The site on this DUF7736 domain-containing protein presents several kinds of chemistry at once: exposed hydrophobic side chains, positively charged arginines, and backbone groups open to hydrogen bonding. A nanobody must meet this mixture with its framework and its three loops, CDR1 to CDR3. All structures and outcomes here are computed predictions, untested by experiment.

Target: MTSSRKEFPMATVLTVVTGTFLVPLQQVQDLVQHMTGGPVPPHLIRQASRACRDYLREQYGWMAGVSLNPDEEDSAKWLAYWEKERGATMGVPVMPQGRFVIADPIAEFAKAGGFGGDQ

Starting nanobody: QVQLVESGGGLVQPGGSLRLSCAASGFTFSSHDMIWVRQAPGKGPEWIAYITNGGEEYRDDSTKGRFTISRDNAKNTLYLQMTSLKPEDTALYYCARFDDDDGGGLYRGPGTQVTVSS

Co-folded model of the target and the binder:
Amino acid sequence: MTSSRKEFPMATVLTVVTGTFLVPLQQVQDLVQHMTGGPVPPHLIRQASRACRDYLREQYGWMAGVSLNPDEEDSAKWLAYWEKERGATMGVPVMPQGRFVIADPIAEFAKAGGFGGDQ
Amino acid sequence: QVQLVESGGGLVQPGGSLRLSCAASGFTFSSHDMIWVRQAPGKGPEWIAYITNGGEEYRDDSTKGRFTISRDNAKNTLYLQMTSLKPEDTALYYCARFDDDDGGGLYRGPGTQVTVSS
């Protein structure tokens, strides 16, 4: 089977890759829902994004050297450079099933007796 | 030591309003995403509203826009404004901080009880 690809803005992809927000969290949600193949509630977006980052860095060798420190760099010029080098958009794969398993902290904490429990 | 203390709950009639507060201490409040979670009797906990460290707000569709999350980083305080309250909103309401680390650490307060009854 071939994996599906969907086009995303480079700014959205590089937000995931660097962990530095170039776009609102809602746009990151769209990317991680595509890559994980399912709904990602807002409180899980950051967890999903970290898994997607790892996968993207595995799949695209050029991403291993990509970082952004907004205290030291102009984010807009940095983004324009990468858009020129790699495109304004790129095709993003869906991760293999099982590569990311949602671990909802609210559900896990409740199983351990963390809400309303007699601890 | 991380502390979160909820307040503002109580008994209110259907259609009423309440404003919950959560006083935070022991960590850099402005650097963390925050969430309101509720647990009704006999049910599992459910998230209601989430706010990022940058102030981006999200609400679960189940409240249909009746609840608004906000934060005041200068006062280390998280808020939940609840309006048009219904009996099904009766629950223990928790303020919680997510850790970004592996294992999904979640720090919560003791909760504040909201009871919606005539």

Numbering runs sequentially along each chain, without an antibody scheme. Edited residues always belong to the binder.

Problem: Tyr58 in CDR2 touches target Leu25, Gln26 and Pro42, and hydrogen-bonds to the Gln26 backbone. Does Tyr58→Arg improve predicted binding?

Solution: No, it is neither better nor worse, and the starting design stays. Arginine keeps those neighbors and hydrogen-bonds to target Gln26 and Gln29, apparently an even trade here.

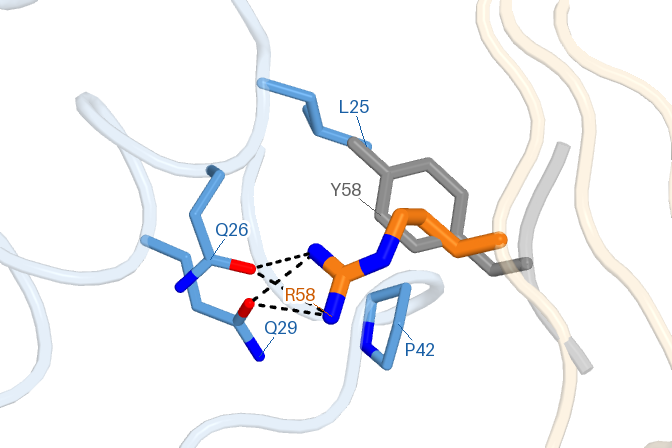
Tyr58→Arg (old side chain gray, new orange) with target Leu25, Gln26, Gln29 and Pro42 (blue). Here and below, any dashes link polar atoms that lie close in one sampled model; the text counts only contacts that most of the models share.

Problem: Asn53 in CDR2 grazes target Arg46. Does Asn53→Ile + Tyr58→Asp compromise predicted binding?

Solution: Yes, it does, and no reliable pose emerges. Aspartate may be too short and polar to replace the ring, but neither edit is isolated.

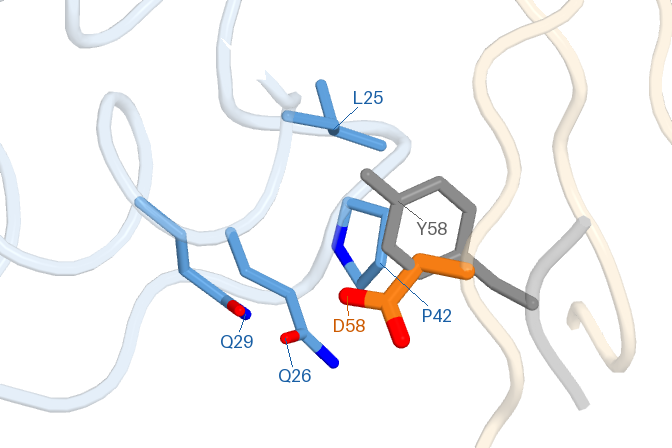
Tyr58→Asp with target Leu25, Gln26, Gln29 and Pro42.

Problem: Asp33 (CDR1) and Asp100 (CDR3) form salt bridges with target Arg46 and Arg50, respectively; binder Thr52 and Gly104 make little contact. Rank Asp33→Glu + Thr52→Ile + Asp100→Thr + Gly104→Ala against the start.

Solution: They are predicted to be equivalent. Glu33 preserves its bridge while Thr100 cannot, suggesting that the second bridge is dispensable.

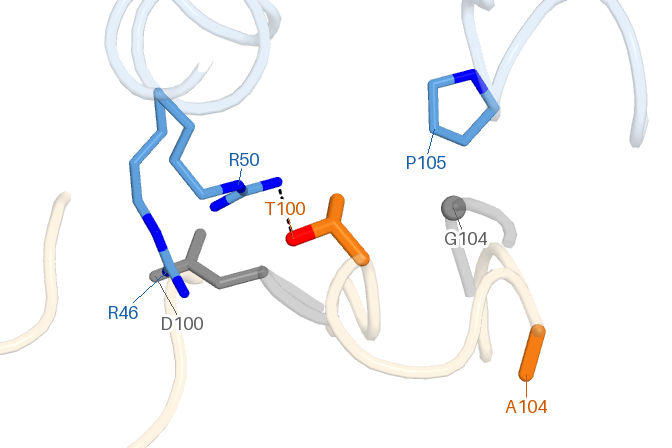
Asp100→Thr + Gly104→Ala with target Arg46, Arg50 and Pro105.

Problem: Phe98 in CDR3 rests against target His43 and Pro105. Determine whether predicted binding rises after Phe98→His.

Solution: It rises, making this the best design so far. Histidine stays against target His43 and hydrogen-bonds to its backbone; a smaller side chain, the new bond or both may help.

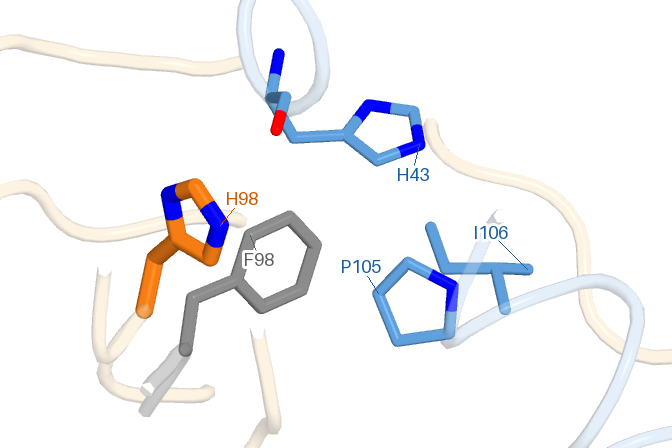
Phe98→His with target His43, Pro105 and Ile106.

Problem: Glu56 in CDR2 touches target Pro24 and Leu25 and hydrogen-bonds to the Leu25 and Gln26 backbone; Asp101 in CDR3 has no stable partner. Is Glu56→Trp + Asp101→Glu an improvement?

Solution: No, a predicted regression. Trp56 retains only target Pro24, and Glu101 just brushes target Arg50. The lost backbone bonds are the likelier cause.

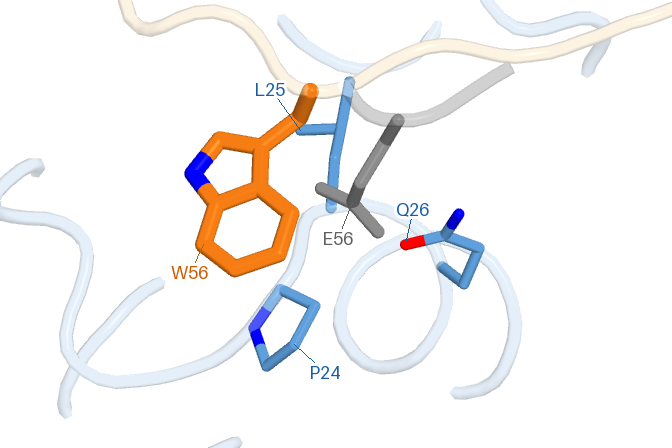
Glu56→Trp with target Pro24, Leu25 and Gln26.

Problem: Leu106 in CDR3 lies against target Pro105 and Ile106. Does Asp101→Gly + Leu106→Phe compromise modelled binding?

Solution: No, it matches the best design so far, which stays. Gly101 makes no lasting contact, while Phe106 covers target Ile106, Phe109 and Phe115. Binder His98 leaves target His43, perhaps offsetting any gain.

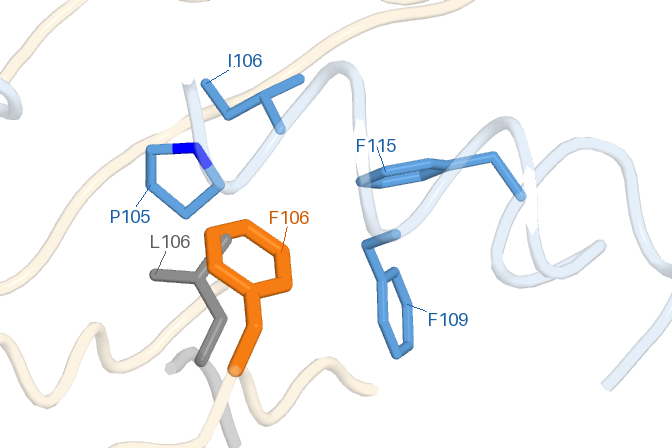
Leu106→Phe with target Pro105, Ile106, Phe109 and Phe115.

Problem: Tyr58 still bonds to the target's Gln26 backbone, while Gly103 in CDR3 has no regular contact. Which should bind more strongly, Tyr58→Phe + Gly103→Asp or the best design so far?

Solution: The variant is predicted to be stronger, and both edits carry forward. Phe58 gives up the bond but reaches target Ile45, which plausibly suits a nonpolar ring. Asp103 finds no partner.

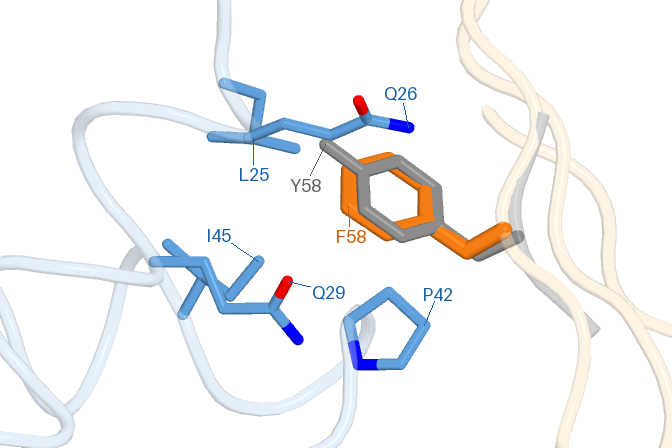
Tyr58→Phe with target Leu25, Gln26, Gln29, Pro42 and Ile45.

Problem: In CDR2, Asn53 and Gly54 lack stable contacts, while Glu57's backbone bonds to target Gln26; binder His98 bonds to target His43. Does predicted binding rise after Asn53→Ser + Gly54→Ala + Glu57→Thr + His98→Leu?

Solution: No, it stays flat, and the edits are dropped. Both bonds disappear, but Leu98 touches target His43 and Pro105, and binder Asp102 pairs with target Arg50, possibly compensating.

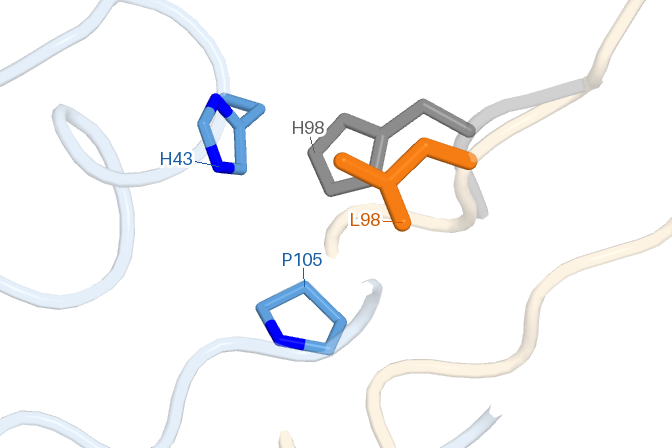
His98→Leu with target His43 and Pro105.

Problem: Asp33 and Asp100 pair with the target's arginines, Tyr50 (CDR2) contacts target Pro42, His43 and Arg46, and binder Leu106 covers the hydrophobic patch around target Phe109. Does Asp33→Ser + Tyr50→Leu + Asp100→Ala + Leu106→Glu improve predicted binding?

Solution: No, it is a large regression, with no dependable pose. Removing salt bridges while placing charge against a nonpolar surface could explain it, though the blame cannot be divided.

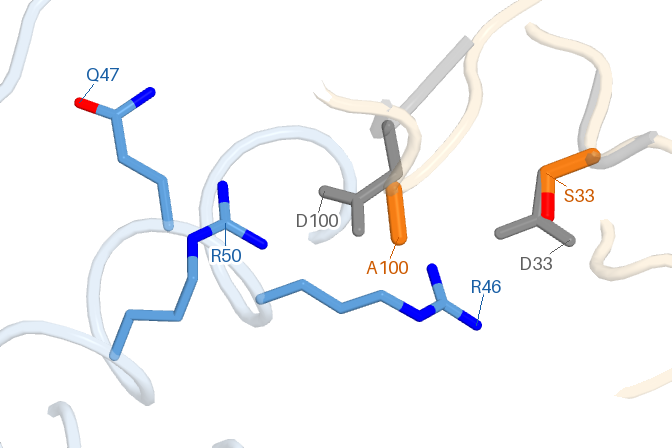
Asp100→Ala + Asp33→Ser, overlaid on the earlier pose, with target Arg46, Gln47 and Arg50.

Problem: Glu57 and His98 bond to target Gln26 and His43; in CDR3, Asp99 is unengaged and Gly104 skims target Pro105. Does Glu57→Pro + His98→Leu + Asp99→Lys + Gly104→Leu compromise predicted binding?

Solution: No, it improves, and all four edits are kept. Leu98 meets target Pro105, Leu104 reaches target Ala103 and Glu108, and binder Asp101 bridges to target Arg50. These gains may outweigh the lost hydrogen bonds, but no single edit can take credit.

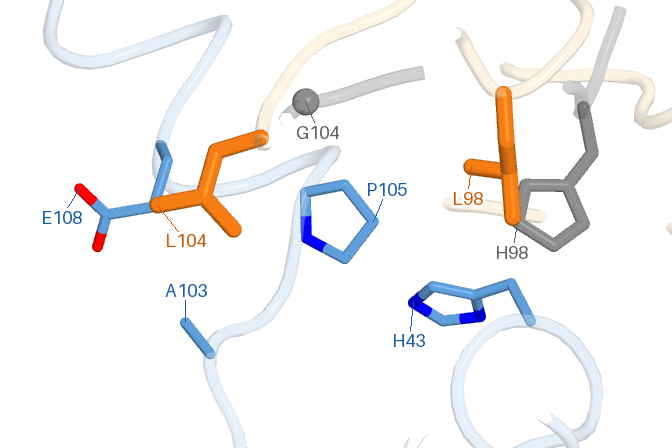
His98→Leu + Gly104→Leu with target His43, Ala103, Pro105 and Glu108.

Problem: Glu56 still holds the backbone of target Leu25 and Gln26. Rank Glu56→Ile against the best design so far.

Solution: The unedited design is predicted to bind far more strongly. Isoleucine scarcely reaches target Gln26, and its side chain cannot hydrogen-bond, so an anchor is probably lost.

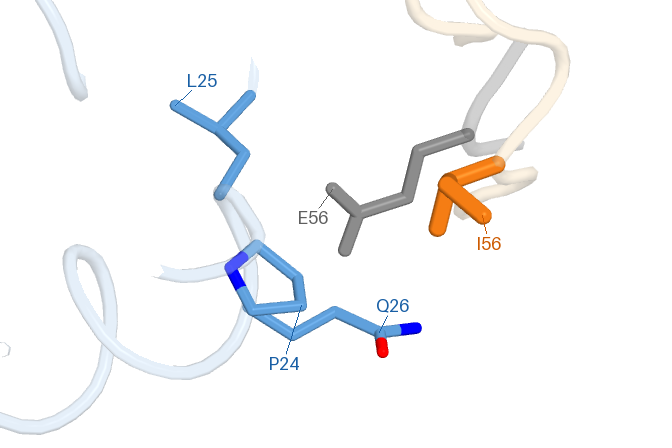
Glu56→Ile with target Pro24, Leu25 and Gln26.

Problem: Phe58 sits among target Leu25, Gln26, Pro42 and Ile45. Determine whether modelled binding rises after Phe58→Tyr.

Solution: No, it falls. Tyrosine regains the bond to the target's Gln26 backbone but loses Ile45, and binder Glu56 loses its packing against target Pro24 and Leu25. The hydroxyl seems to cost more in fit than it repays.

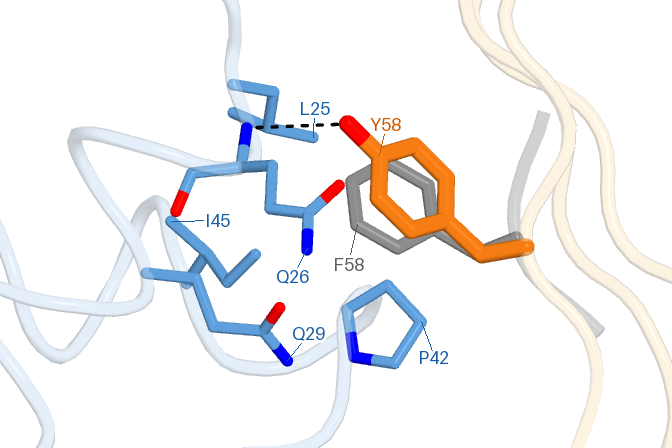
Phe58→Tyr with target Leu25, Gln26, Pro42 and Ile45.

Problem: Asp33 pairs with target Arg46, Thr52 (CDR2) touches target Leu25, and binder Leu104 and Leu106 lie along the helix bearing target Glu108 and Phe109. Is Asp33→Lys + Thr52→Val + Leu104→Asp + Leu106→Thr an improvement?

Solution: No, a severe regression is predicted, and the pose is uncertain. Lys33 could repel target Arg46, Asp104 could repel target Glu108, and threonine offers less hydrophobic surface.

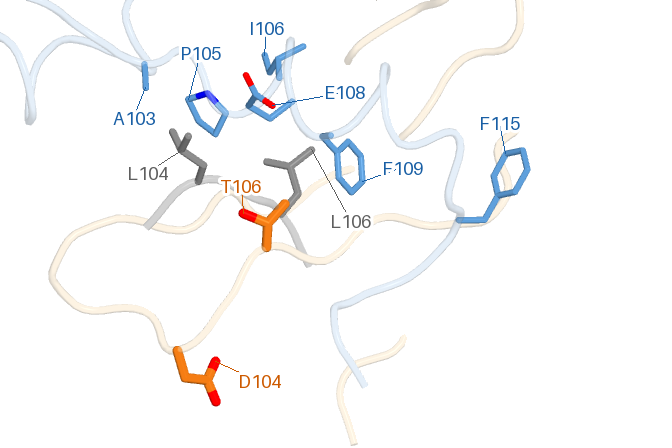
Leu106→Thr + Leu104→Asp with target Ala103, Ile106, Glu108, Phe109 and Phe115.

Problem: Binder Asp33, Tyr50, Phe58 and Leu98 contact target Arg46, Pro42, Ile45 and Pro105, respectively. Does Asp33→Glu + Tyr50→Leu + Phe58→Tyr + Leu98→Met compromise predicted binding?

Solution: Yes, badly. Glu33 keeps the salt bridge and Met98 adds target His43, but Leu50 loses target Pro42 and Tyr58 loses target Ile45. Tyr58 is unfavorable alone, and removing the Tyr50 ring may compound the harm.

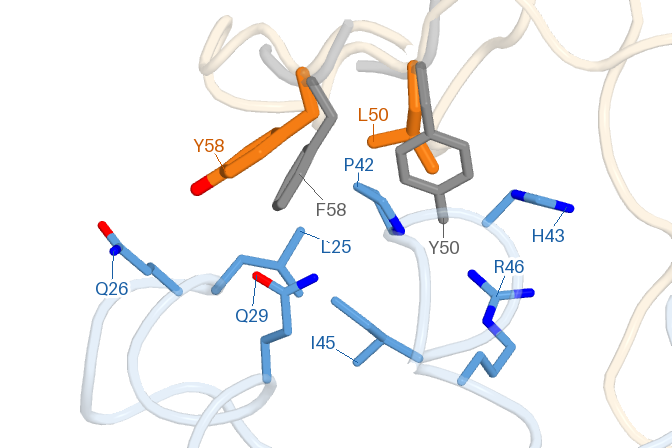
Phe58→Tyr + Tyr50→Leu with target Leu25, Pro42, His43 and Ile45.

Problem: Phe58's neighbors include nonpolar target Leu25 and Ile45. Which should bind more strongly, Phe58→Arg or the best design so far?

Solution: Predictions favor the existing design by a wide margin. Arginine again bonds to target Gln26 and Gln29 but misses both nonpolar residues, probably a poor exchange. Its earlier tie was against tyrosine, in a different background.

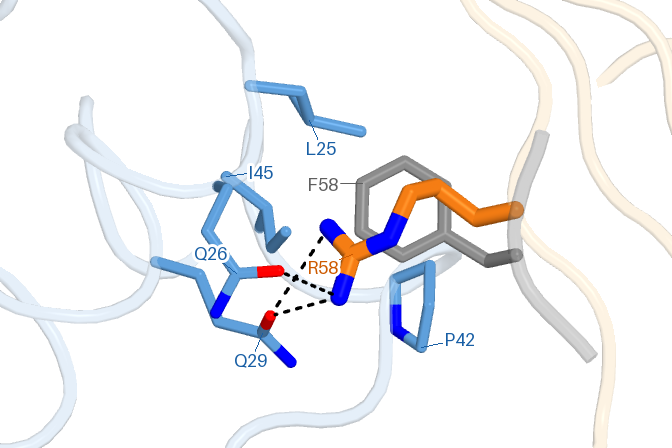
Phe58→Arg with target Leu25, Gln26, Gln29, Pro42 and Ile45.

Problem: Ile35 (CDR1) grazes target His43, binder Asp101 and Asp102 bridge to target Arg50, and binder Leu106 covers target Ile106, Phe109 and Phe115. Does predicted binding rise after Ile35→Leu + Asp101→Ser + Asp102→Ser + Leu106→Asp?

Solution: No, it falls steeply. Leu35 reaches target Ile106 and Ser102 target Gln47, but both bridges vanish and Asp106 nearly leaves the hydrophobic patch. Charge likely suits that patch poorly, although the effects are inseparable.

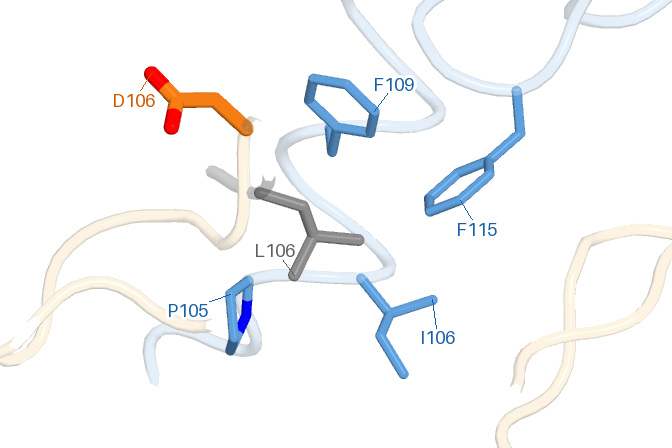
Leu106→Asp with target Pro105, Ile106, Phe109 and Phe115.

Problem: Asp102 in CDR3 pairs with target Arg50. Does Asp102→Glu improve predicted binding?

Solution: No, it is about the same, and aspartate stays. Glutamate makes no lasting contact, so this bridge seems expendable, perhaps because binder Asp101 remains.

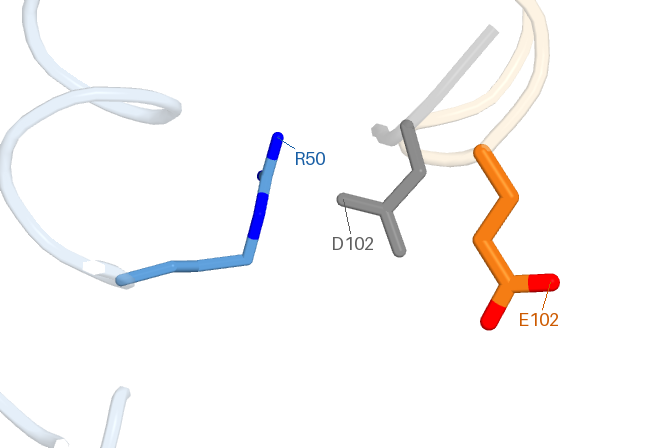
Asp102→Glu with target Arg50.

Problem: Asp101 engages target Arg50 through packing, a salt bridge and a backbone hydrogen bond. Does Asp101→Ile compromise modelled binding?

Solution: No, it matches the best design so far without replacing it. Isoleucine loses the polar bonds but leans on target Gln47 and Arg50, while binder Leu98 gains target His43. Packing may make up the difference.

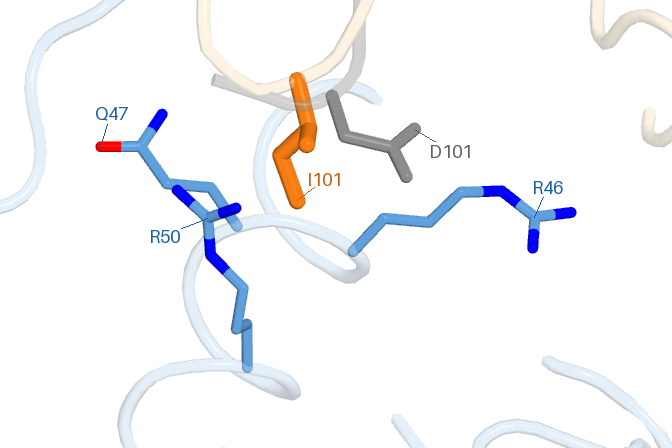
Asp101→Ile with target Arg46, Gln47 and Arg50.

The best design overall carries Glu57→Pro + Tyr58→Phe + Phe98→Leu + Asp99→Lys + Gly103→Asp + Gly104→Leu. It has a confidently modelled interface and is predicted to bind far better than the start.

Final nanobody: QVQLVESGGGLVQPGGSLRLSCAASGFTFSSHDMIWVRQAPGKGPEWIAYITNGGEPFRDDSTKGRFTISRDNAKNTLYLQMTSLKPEDTALYYCARLKDDDDLGLYRGPGTQVTVSS

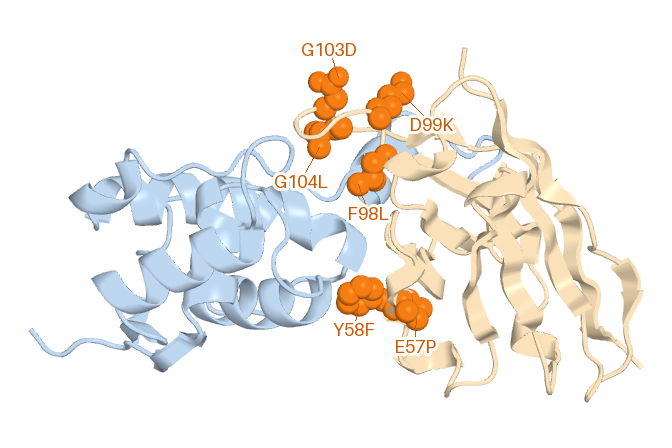
The final complex, with the target pale blue, the binder pale orange and changed side chains as orange spheres.

For this target, the predictions most clearly favor two CDR2 residues: Glu56, bonding to the backbone of target Leu25 and Gln26, and Phe58, reaching target Ile45. Evidence from combined edits supports an acid at binder position 33 facing target Arg46, Tyr50 against target Pro42 and His43, and Leu104 beside target Ala103 and Glu108. Binder position 98 accepts histidine or leucine. Position 106 suits leucine or phenylalanine, sharing the target's Ile106, Phe109 and Phe115 patch with framework residues Val37, Pro45, Tyr94 and Arg108, which no variant changes.

Individual salt bridges to target Arg50 look optional. The predictions disfavor hydrophobic replacements for Glu56, a hydroxyl or charge at binder position 58 and, less certainly, a positive charge at 33 or polar side chains at 106.